Researcher: The target is RNA polymerase subunit sigma-70 from unclassified Elusimicrobiota, possibly a single domain of it.

Target sequence: MQEERPGKTTGDFDLLKDFNSGSEEAFTRIVEKHSGPLINFLHRYTQSQSTSEDIAQEAFLRLYKAAPDLKPDAKLSTIIYKIAYNVAVDYARRNKSRSDKAPTHSLDAAAADCPDPAAGSNDNPDSIYETRQQNKEIAAMLADLPDTQHLAIILKAYEDRSYAEIAEIMGLSVSSVDSLIFRARQSLAKKLK

Starting minibinder: SKKKILKKAKKKISKNNNPGLKDFMLDMADDLEEIDGDDDDDDEEIVKKFLLLYKIMAKKYGL

Here is the predicted structure of the unmutated complex.
């Protein structure tokens, strides 16, 4: 089954084949094509541009090393996201073991980059304060979700990934992904009450 | 009624261009219909919070 069939663009696995045949330039093209989307995804999750860039760099390094052994069982973007997820988990573990500093990145840091509510319909300072408090409360609901539920929501709701793709990225079964997203919806719905 | 108020919210969400966000939020709206909330004032507050969650997710995730 062909999951990736661009009409005029060189396919990801064509580039990977060229790389495995000796073309270092083919791998550069893979990085150029995939780095922007990957960093954007990581930023939604880590809330840190520098951390997201570090994770992406490590993920491409791991892809480079793994490329000769890769099979085209999934989209290359899914494989890249899977590697990046594993790197992000490793980064979170290192930061948790440090006791003297707050983590520089967190998989639960959704509240750290709250949207500015000052797209201003109100000129009353009390009304602006109430809007910012509600935004913080709602953002905290997302941040309070377990990491795996939060990540599954990002992959489903923003990245429009299938449950099969999310399962591949997170190293879970499809039924586990279905349960994660269902539990996340139930938890959020109850908190809105 | 909450079902009636949520119908308007569902219509607004259905206009979103992101299929993943739309699907997630519409499924969540269905979940909210099943949760108790017999007071009309509670229902309106729940739906207001729901739409705020939708706006935050759409904005924070670049949608």
């Amino acid at each position: 089954m062909q999951e990736e069939r661009p009409g005029k663009t060189t396919g990801d696995f064509d580039l990977l084949k060229d790389f495995n045949s000796g073309s270092e330039e083919a791998f550069t093209r893979i990085v150029e094509k995939h780095s922007g989307p990957l960093i954007n995804f990581l930023h939604r999750y880590t809330q840190s541009q520098s951390t997201s860039e570090d994770i992406a760099q490590e993920a491409f390094l791991r892809l480079y090393k793994a490329a000769p052994d890769l099979k085209p069982d999934a989209k290359l973007s899914t494989i890249i996201y899977k590697i990046a997820y594993n790197v992000a988990v490793d980064y979170a573990r290192r930061n948790k073991s440090r006791s003297d500093k707050a983590p520089t990145h967190s998989l639960d840091a959704a509240a750290a980059d709250c949207p500015d509510p000052a797209a201003g319909s109100n000129d009353n300072p009390d009304s602006i304060y109430e809007t910012r408090q509600q935004n913080k409360e709602i953002a905290a609901m997302l941040a309070d979700l377990p990491d795996t539920q939060h990540l599954a929501i990002i992959l489903k709701a923003y990245e429009d990934r299938s449950y099969a793709e999310i399962a591949e990225i997170m190293g879970l079964s499809v039924s586990s992904v279905d349960s994660l997203i269902f539990r996340a919806r139930q938890s959020l719905a109850k908190k809105l009450k | 009624s909450k079902k009636k108020i949520l119908k308007k919210a569902k219509k607004k969400i259905s206009k979103n261009n992101n299929p993943g966000l739309k699907d997630f939020m519409l499924d969540m709206a269905d979940d909210l219909e099943e949760i108790d909330g017999d007071d009309d004032d509670d229902d309106e507050e729940i739906v207001k919070k729901f739409l705020l969650l939708y706006k935050i997710m759409a904005k924070k995730y670049g949608l």

Modeller: All structures and binding effects here are predicted by computation, not measured in a laboratory.

Researcher: Round 1 is F24Y. Phe24, in the binder's second helix, rests against the target's Ile153, Ile181, Arg185 and Leu188. What does adding a hydroxyl do?

Modeller: Predicted affinity decreases. Tyr24 hydrogen-bonds to the backbone of the target's Arg185 but loses Leu188. This largely nonpolar pocket probably suits a plain ring better.

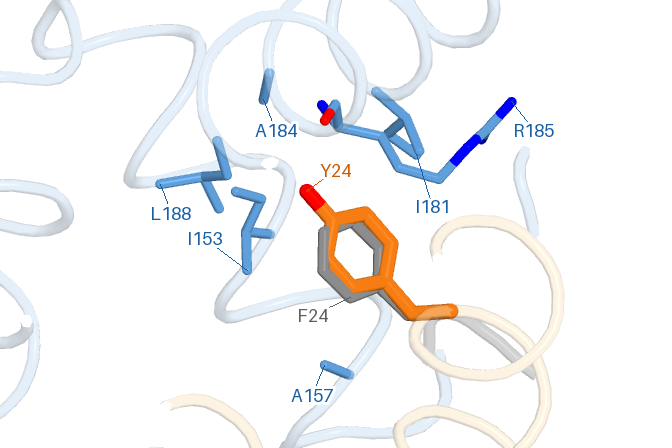
F24Y near the target's Ile153, Ile181, Arg185 and Leu188, with the old side chain gray, the new one orange and target residues blue. The close-ups each come from a single predicted structure, whose polar contacts are dashed; a bond that most other predictions lack is treated as absent in the text.

Researcher: Round 2 is I56V, in the third helix, where Ile56 touches the target's Ile138.

Modeller: Predicted affinity holds about steady. Val56 still reaches that residue, so the extra carbon seems dispensable. The starting design remains the parent.

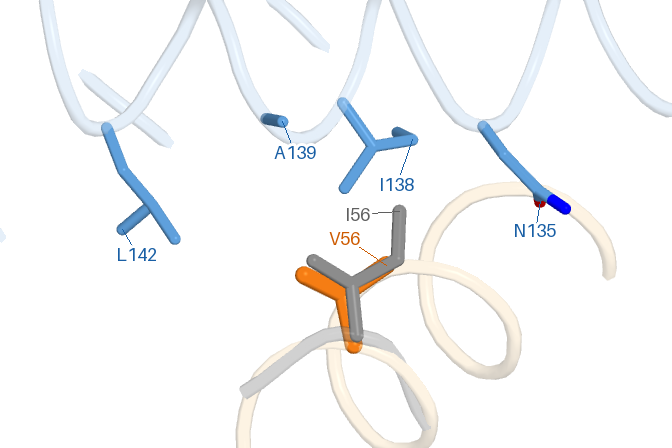
I56V beside the target's Ile138 and Leu142.

Researcher: Round 3 combines L32R, F50Y and K59R. Leu32 contacts the target's Ala189 and Leu192, Phe50 also meets Leu192, and Lys59 lies against its Pro115.

Modeller: Together they are expected to reduce affinity sharply, and no reliable binding arrangement emerges. Putting a charge at position 32, against nonpolar partners, is a plausible cause, but the three effects cannot be separated.

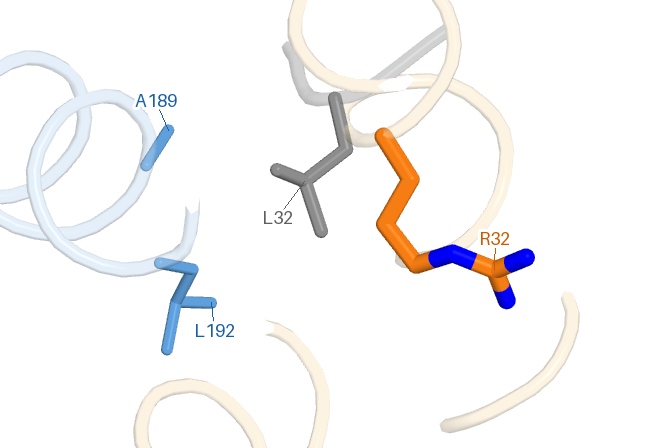
L32R laid onto the parent's pose, near the target's Ala189 and Leu192.

Researcher: Round 4 is N18V. The binder's loop residue Asn18 hydrogen-bonds to the backbone of the target's Ala157.

Modeller: There is little change in predicted affinity, so the parent stays. Val18 leans on the target's Asp160 instead, and the binder's Lys60 gains a salt bridge to its Glu159. The original hydrogen bond appears replaceable.

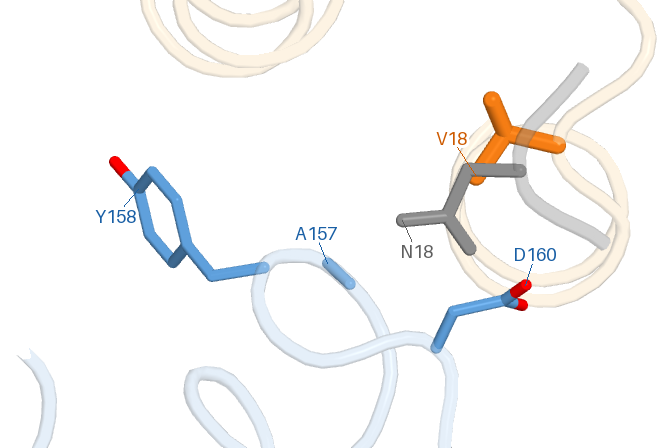
N18V near the target's Ala157 and Asp160.

Researcher: What about D27K, K49R and M57D in round 5? Asp27 sits against the target's Arg185, Lys49 against its Ile138 and Leu192, and Met57 against its Leu142.

Modeller: Predicted affinity decreases greatly, and the binder cannot be placed with confidence. Lys27 could repel the target's arginine, and Asp57 would bring charge to a greasy contact. Either might contribute.

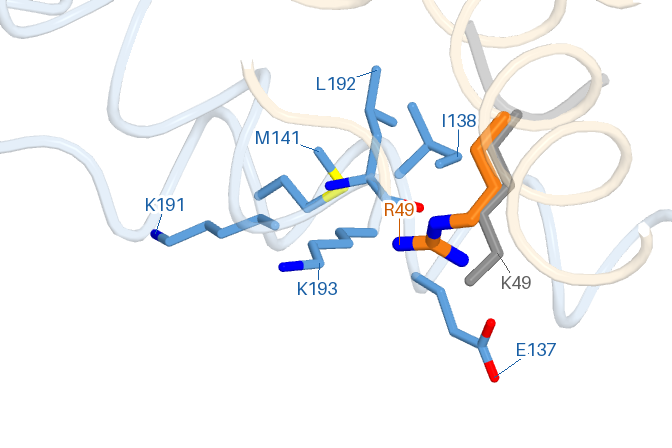
K49R laid onto the parent's pose, near the target's Ile138 and Leu192.

Researcher: Round 6 is L52A. Leu52, in the third helix, covers the target's Gln134, Asn135 and Ile138.

Modeller: Predicted affinity is essentially unchanged. Ala52 only grazes those residues, which suggests that this partly polar patch adds little. The parent keeps leucine.

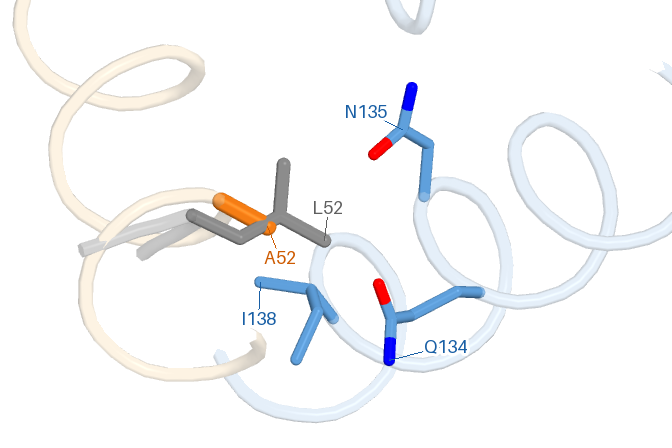
L52A facing the target's Gln134, Asn135 and Ile138.

Researcher: Round 7 is P19K. Pro19 begins the second helix and touches the target's Asp160.

Modeller: This too leaves predicted affinity about level, and is not kept. Lys19 hardly meets the aspartate, so placing opposite charges nearby yields no salt bridge here.

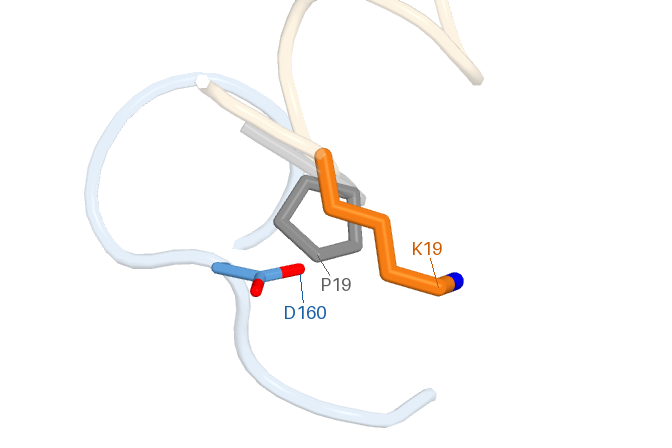
P19K near the target's Asp160.

Researcher: Round 8 is M28Q. Met28, midway along the second helix, contacts the target's Leu188, Ala189 and Leu192.

Modeller: It is expected to reduce affinity substantially. The binder shifts, and Gln28 gives up all three partners to lie against the target's Arg185 and hydrogen-bond to its backbone. An amide is probably a poor cover for that hydrophobic patch, despite being similar to methionine in size.

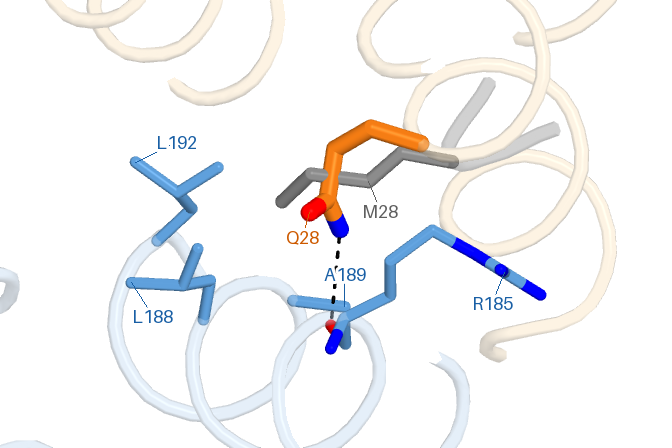
M28Q among the target's Arg185, Leu188, Ala189 and Leu192.

Researcher: Round 9 brings D27E, D31G and L32E. Both aspartates touch the target's Arg185, Asp31 through a salt bridge, while Leu32 meets its Ala189 and Leu192.

Modeller: Predicted affinity decreases steeply, with no dependable model of the complex. Gly31 cannot make the salt bridge and may loosen the helix, while Glu32 would put charge on a nonpolar surface. The shares of blame are unknown.

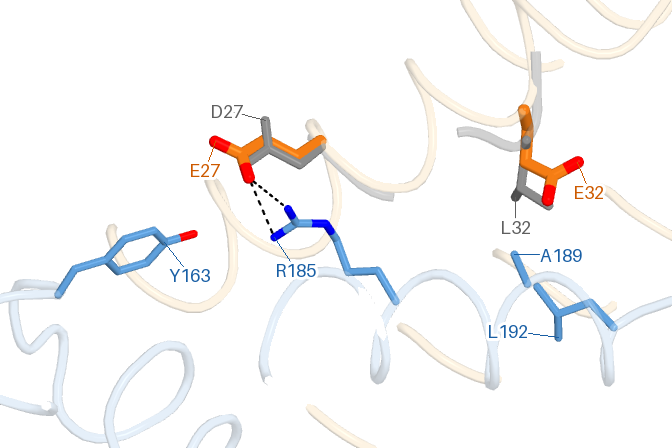
L32E and D27E near the target's Arg185, Ala189 and Leu192.

Researcher: Round 10 changes the third helix with K49V, K60L and Y61L. Lys49 contacts the target's Ile138 and Leu192, Lys60 its Ala110, and Tyr61 its Arg44 and Tyr158.

Modeller: The set is expected to reduce affinity markedly. Val49 keeps both partners, Leu60's backbone hydrogen-bonds to the target's Arg44, and Leu61 retains only its Tyr158. These contacts do not explain so large a loss.

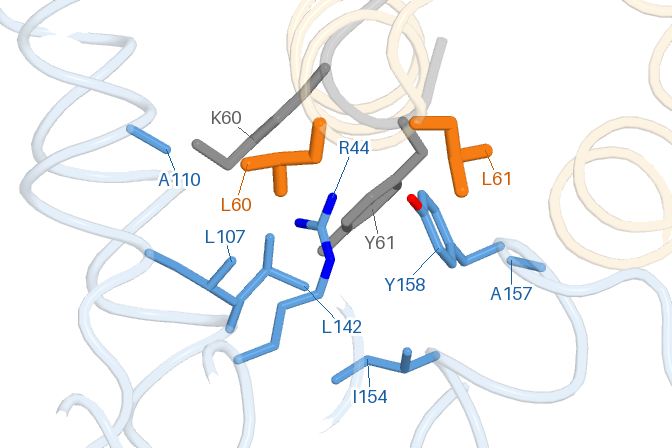
K60L and Y61L near the target's Arg44, Ala110 and Tyr158.

Researcher: Round 11 combines M28L, K59R and Y61L. Met28 lies on the target's Leu188, Ala189 and Leu192, Lys59 on its Pro115, and Tyr61 on its Arg44 and Tyr158.

Modeller: Predicted affinity increases, and this becomes the parent. Leu28 contacts the target's Arg185, Leu188 and Ala189, Arg59 brushes its Pro117, and Leu61 stays on its Tyr158, now joined by the binder's Lys60. Leucine may fill the patch with less flexibility than methionine, though no single mutation can take the credit. K59R and Y61L, seen in earlier losing sets, are evidently tolerated here.

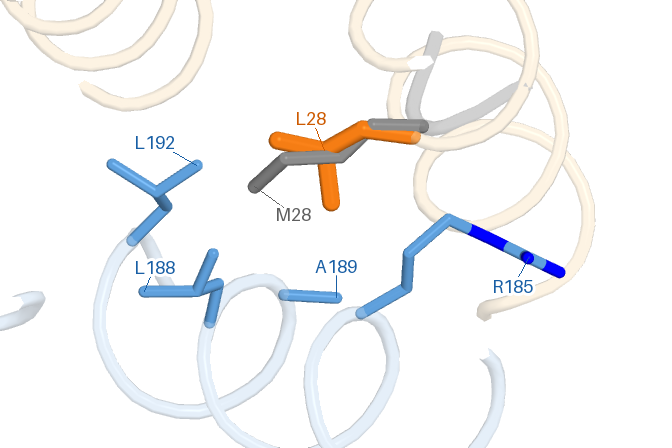
M28L among the target's Arg185, Leu188, Ala189 and Leu192.

Researcher: Round 12 is P19H, G20Y and R59Q. Pro19 touches the target's Asp160, Gly20's backbone hydrogen-bonds to it, and Arg59 skims its Pro117.

Modeller: A large decrease in affinity is predicted. His19 and Gln59 find no lasting partner, while Tyr20 rests on the target's Lys156 and Asp160 without the hydrogen bond. A bulky ring may prevent the close approach that glycine allows, although it is not tested alone.

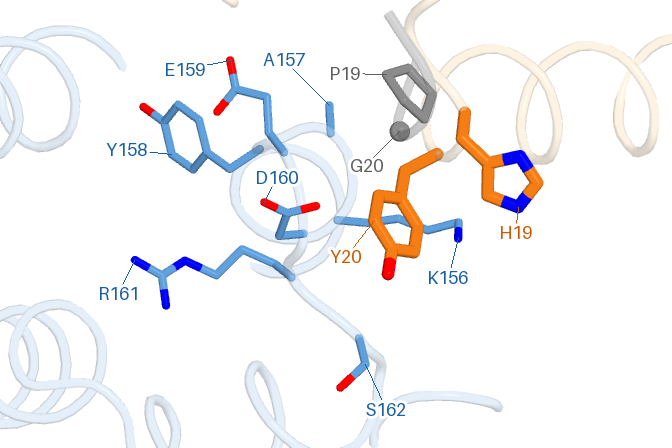
G20Y and P19H near the target's Lys156 and Asp160.

Researcher: Round 13 is L21N. Leu21, early in the second helix, shares a backbone-to-backbone hydrogen bond with the target's Ala157.

Modeller: Predicted affinity decreases heavily, even though Asn21 also bonds to that alanine's backbone. The contacts offer no clear reason. Leucine's shape and nonpolar character may help seat this end of the helix.

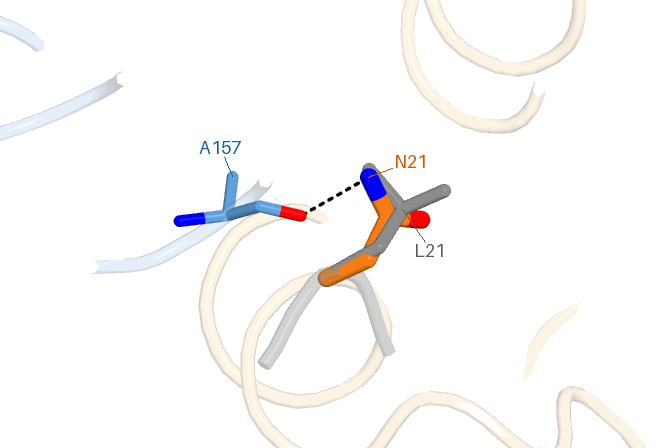
L21N beside the target's Ala157.

Researcher: Round 14 has L21F, D27Y and L28V. Leu21 bonds to the target's Ala157, Asp27 touches its Arg185, and Leu28 spans its Arg185, Leu188 and Ala189.

Modeller: They are expected to reduce affinity severely. Phe21 touches the alanine without the hydrogen bond, Tyr27 stays on the arginine, and Val28 reaches only that arginine. Valine may be too short for the hydrophobic patch, but the other two mutations could matter as well.

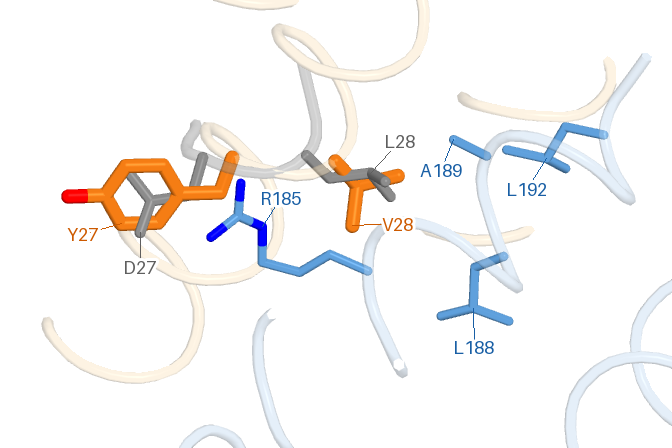
L28V and D27Y near the target's Arg185, Leu188 and Ala189.

Researcher: Round 15 is D36E, in a binder loop where Asp36 makes faint contact with the target's Lys193.

Modeller: Predicted affinity barely moves, and the parent stands. Glu36 forms a backbone hydrogen bond with that lysine, probably too peripheral to matter.

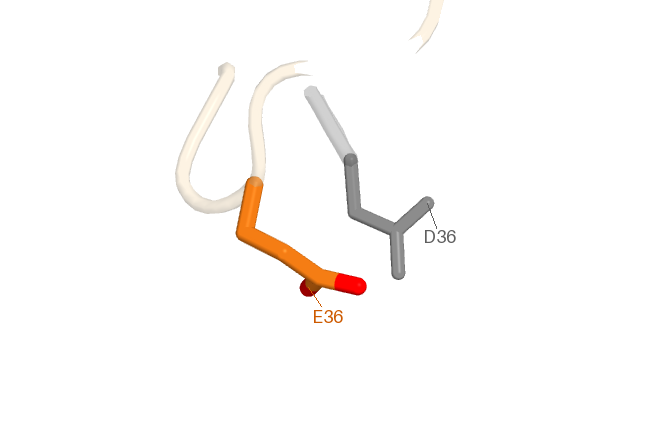
D36E, with no target residue close enough to be drawn.

Researcher: Round 16 is L32V. Leu32, in the second helix, contacts the target's Ala189 and Leu192.

Modeller: This is expected to enhance affinity, and it joins the parent. Val32 keeps both partners, while the binder's Leu28 now reaches the target's Leu192 and its Ile35 meets the target's Lys190. A smaller side chain that is still nonpolar may let the helix settle more snugly.

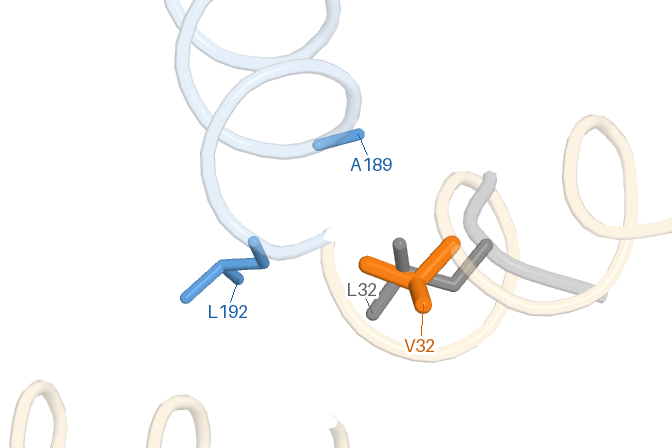
L32V facing the target's Ala189 and Leu192.

Researcher: Round 17 is L21A, D31P and E45D. Leu21 bonds to the target's Ala157, Asp31 forms a salt bridge with its Arg185, and Glu45 hydrogen-bonds to its Gln134.

Modeller: Predicted affinity decreases drastically, and no trustworthy placement is found. Pro31 would remove the salt bridge and probably distort the helix, though losing Leu21 or shortening Glu45 may also hurt.

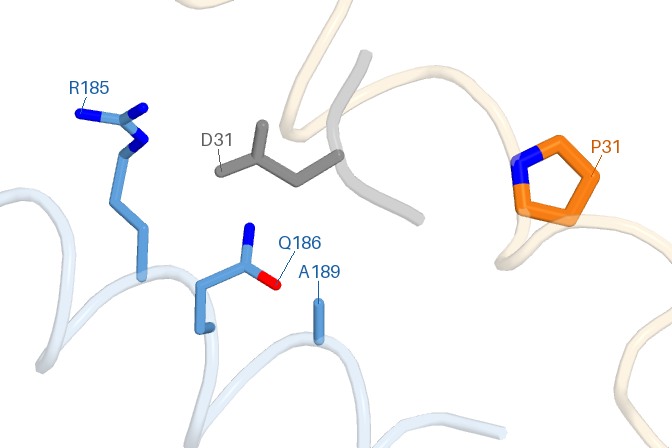
D31P laid onto the parent's pose, near the target's Arg185, Gln186 and Ala189.

Researcher: Round 18 is P19K, F50M and L52M. Pro19 touches the target's Asp160, Phe50 now just grazes its Leu192, and Leu52 covers its Gln134, Asn135 and Ile138.

Modeller: Predicted affinity decreases, so the parent is retained. Lys19 scarcely reaches the aspartate, Met52 keeps the same partners, and Met50 presses on the target's Leu192. However, the binder's Leu28 loses the target's Leu188, and Val32 loses its Leu192. The methionines may unsettle the second helix, as P19K alone is neutral in the earlier parent.

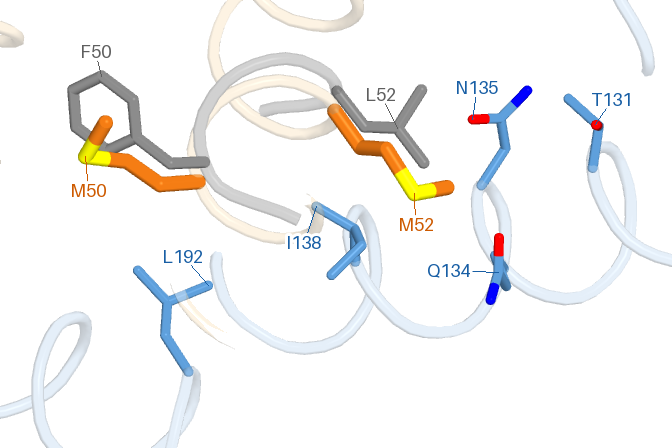
L52M and F50M near the target's Gln134, Asn135, Ile138 and Leu192.

Researcher: Which design comes out best overall?

Modeller: The one from round 16, carrying M28L, L32V, K59R and Y61L. Its interface is modelled with confidence, and its predicted affinity is far above the starting design's.

Final sequence: SKKKILKKAKKKISKNNNPGLKDFMLDLADDVEEIDGDDDDDDEEIVKKFLLLYKIMARKLGL

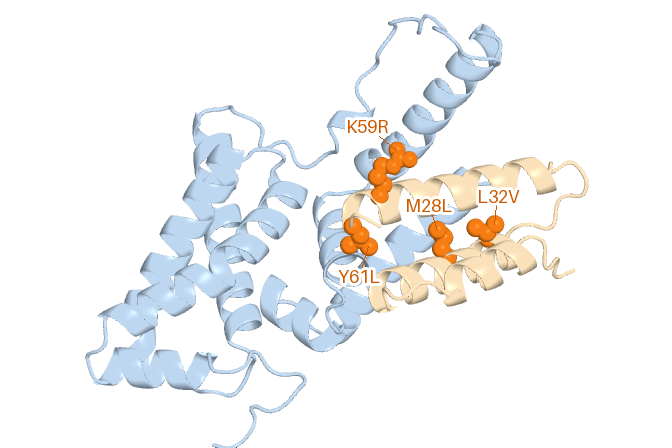
The final complex, with the target pale blue, the binder pale orange and side chains that differ from the start as orange spheres.

Researcher: What does this target want from a binder?

Modeller: The predictions favor a nonpolar stripe on the binder's second helix: a plain aromatic ring at 24, leucine at 28 and compact valine at 32, covering the target's Ile153, Leu188, Ala189 and Leu192. They also favor keeping the binder's Gly20 and Leu21, whose backbones bond to the target's Asp160 and Ala157, and its Asp27 and Asp31 beside the target's Arg185. Of these four, only Leu21 is changed in isolation.

The third helix adds mostly hydrophobic contact, with Leu53, Met57 and Leu61 along the target's Ile138, Leu142 and Tyr158. Binder positions 18, 19, 36, 52 and 56 each tolerate the single mutation tried.

The predictions disfavor polar groups at 24 and 28 and asparagine at 21, even when they form hydrogen bonds. On the weaker evidence of combined mutations, they also argue against charge at 32 or 57, bulk at 20, valine at 28, and glycine or proline at 31.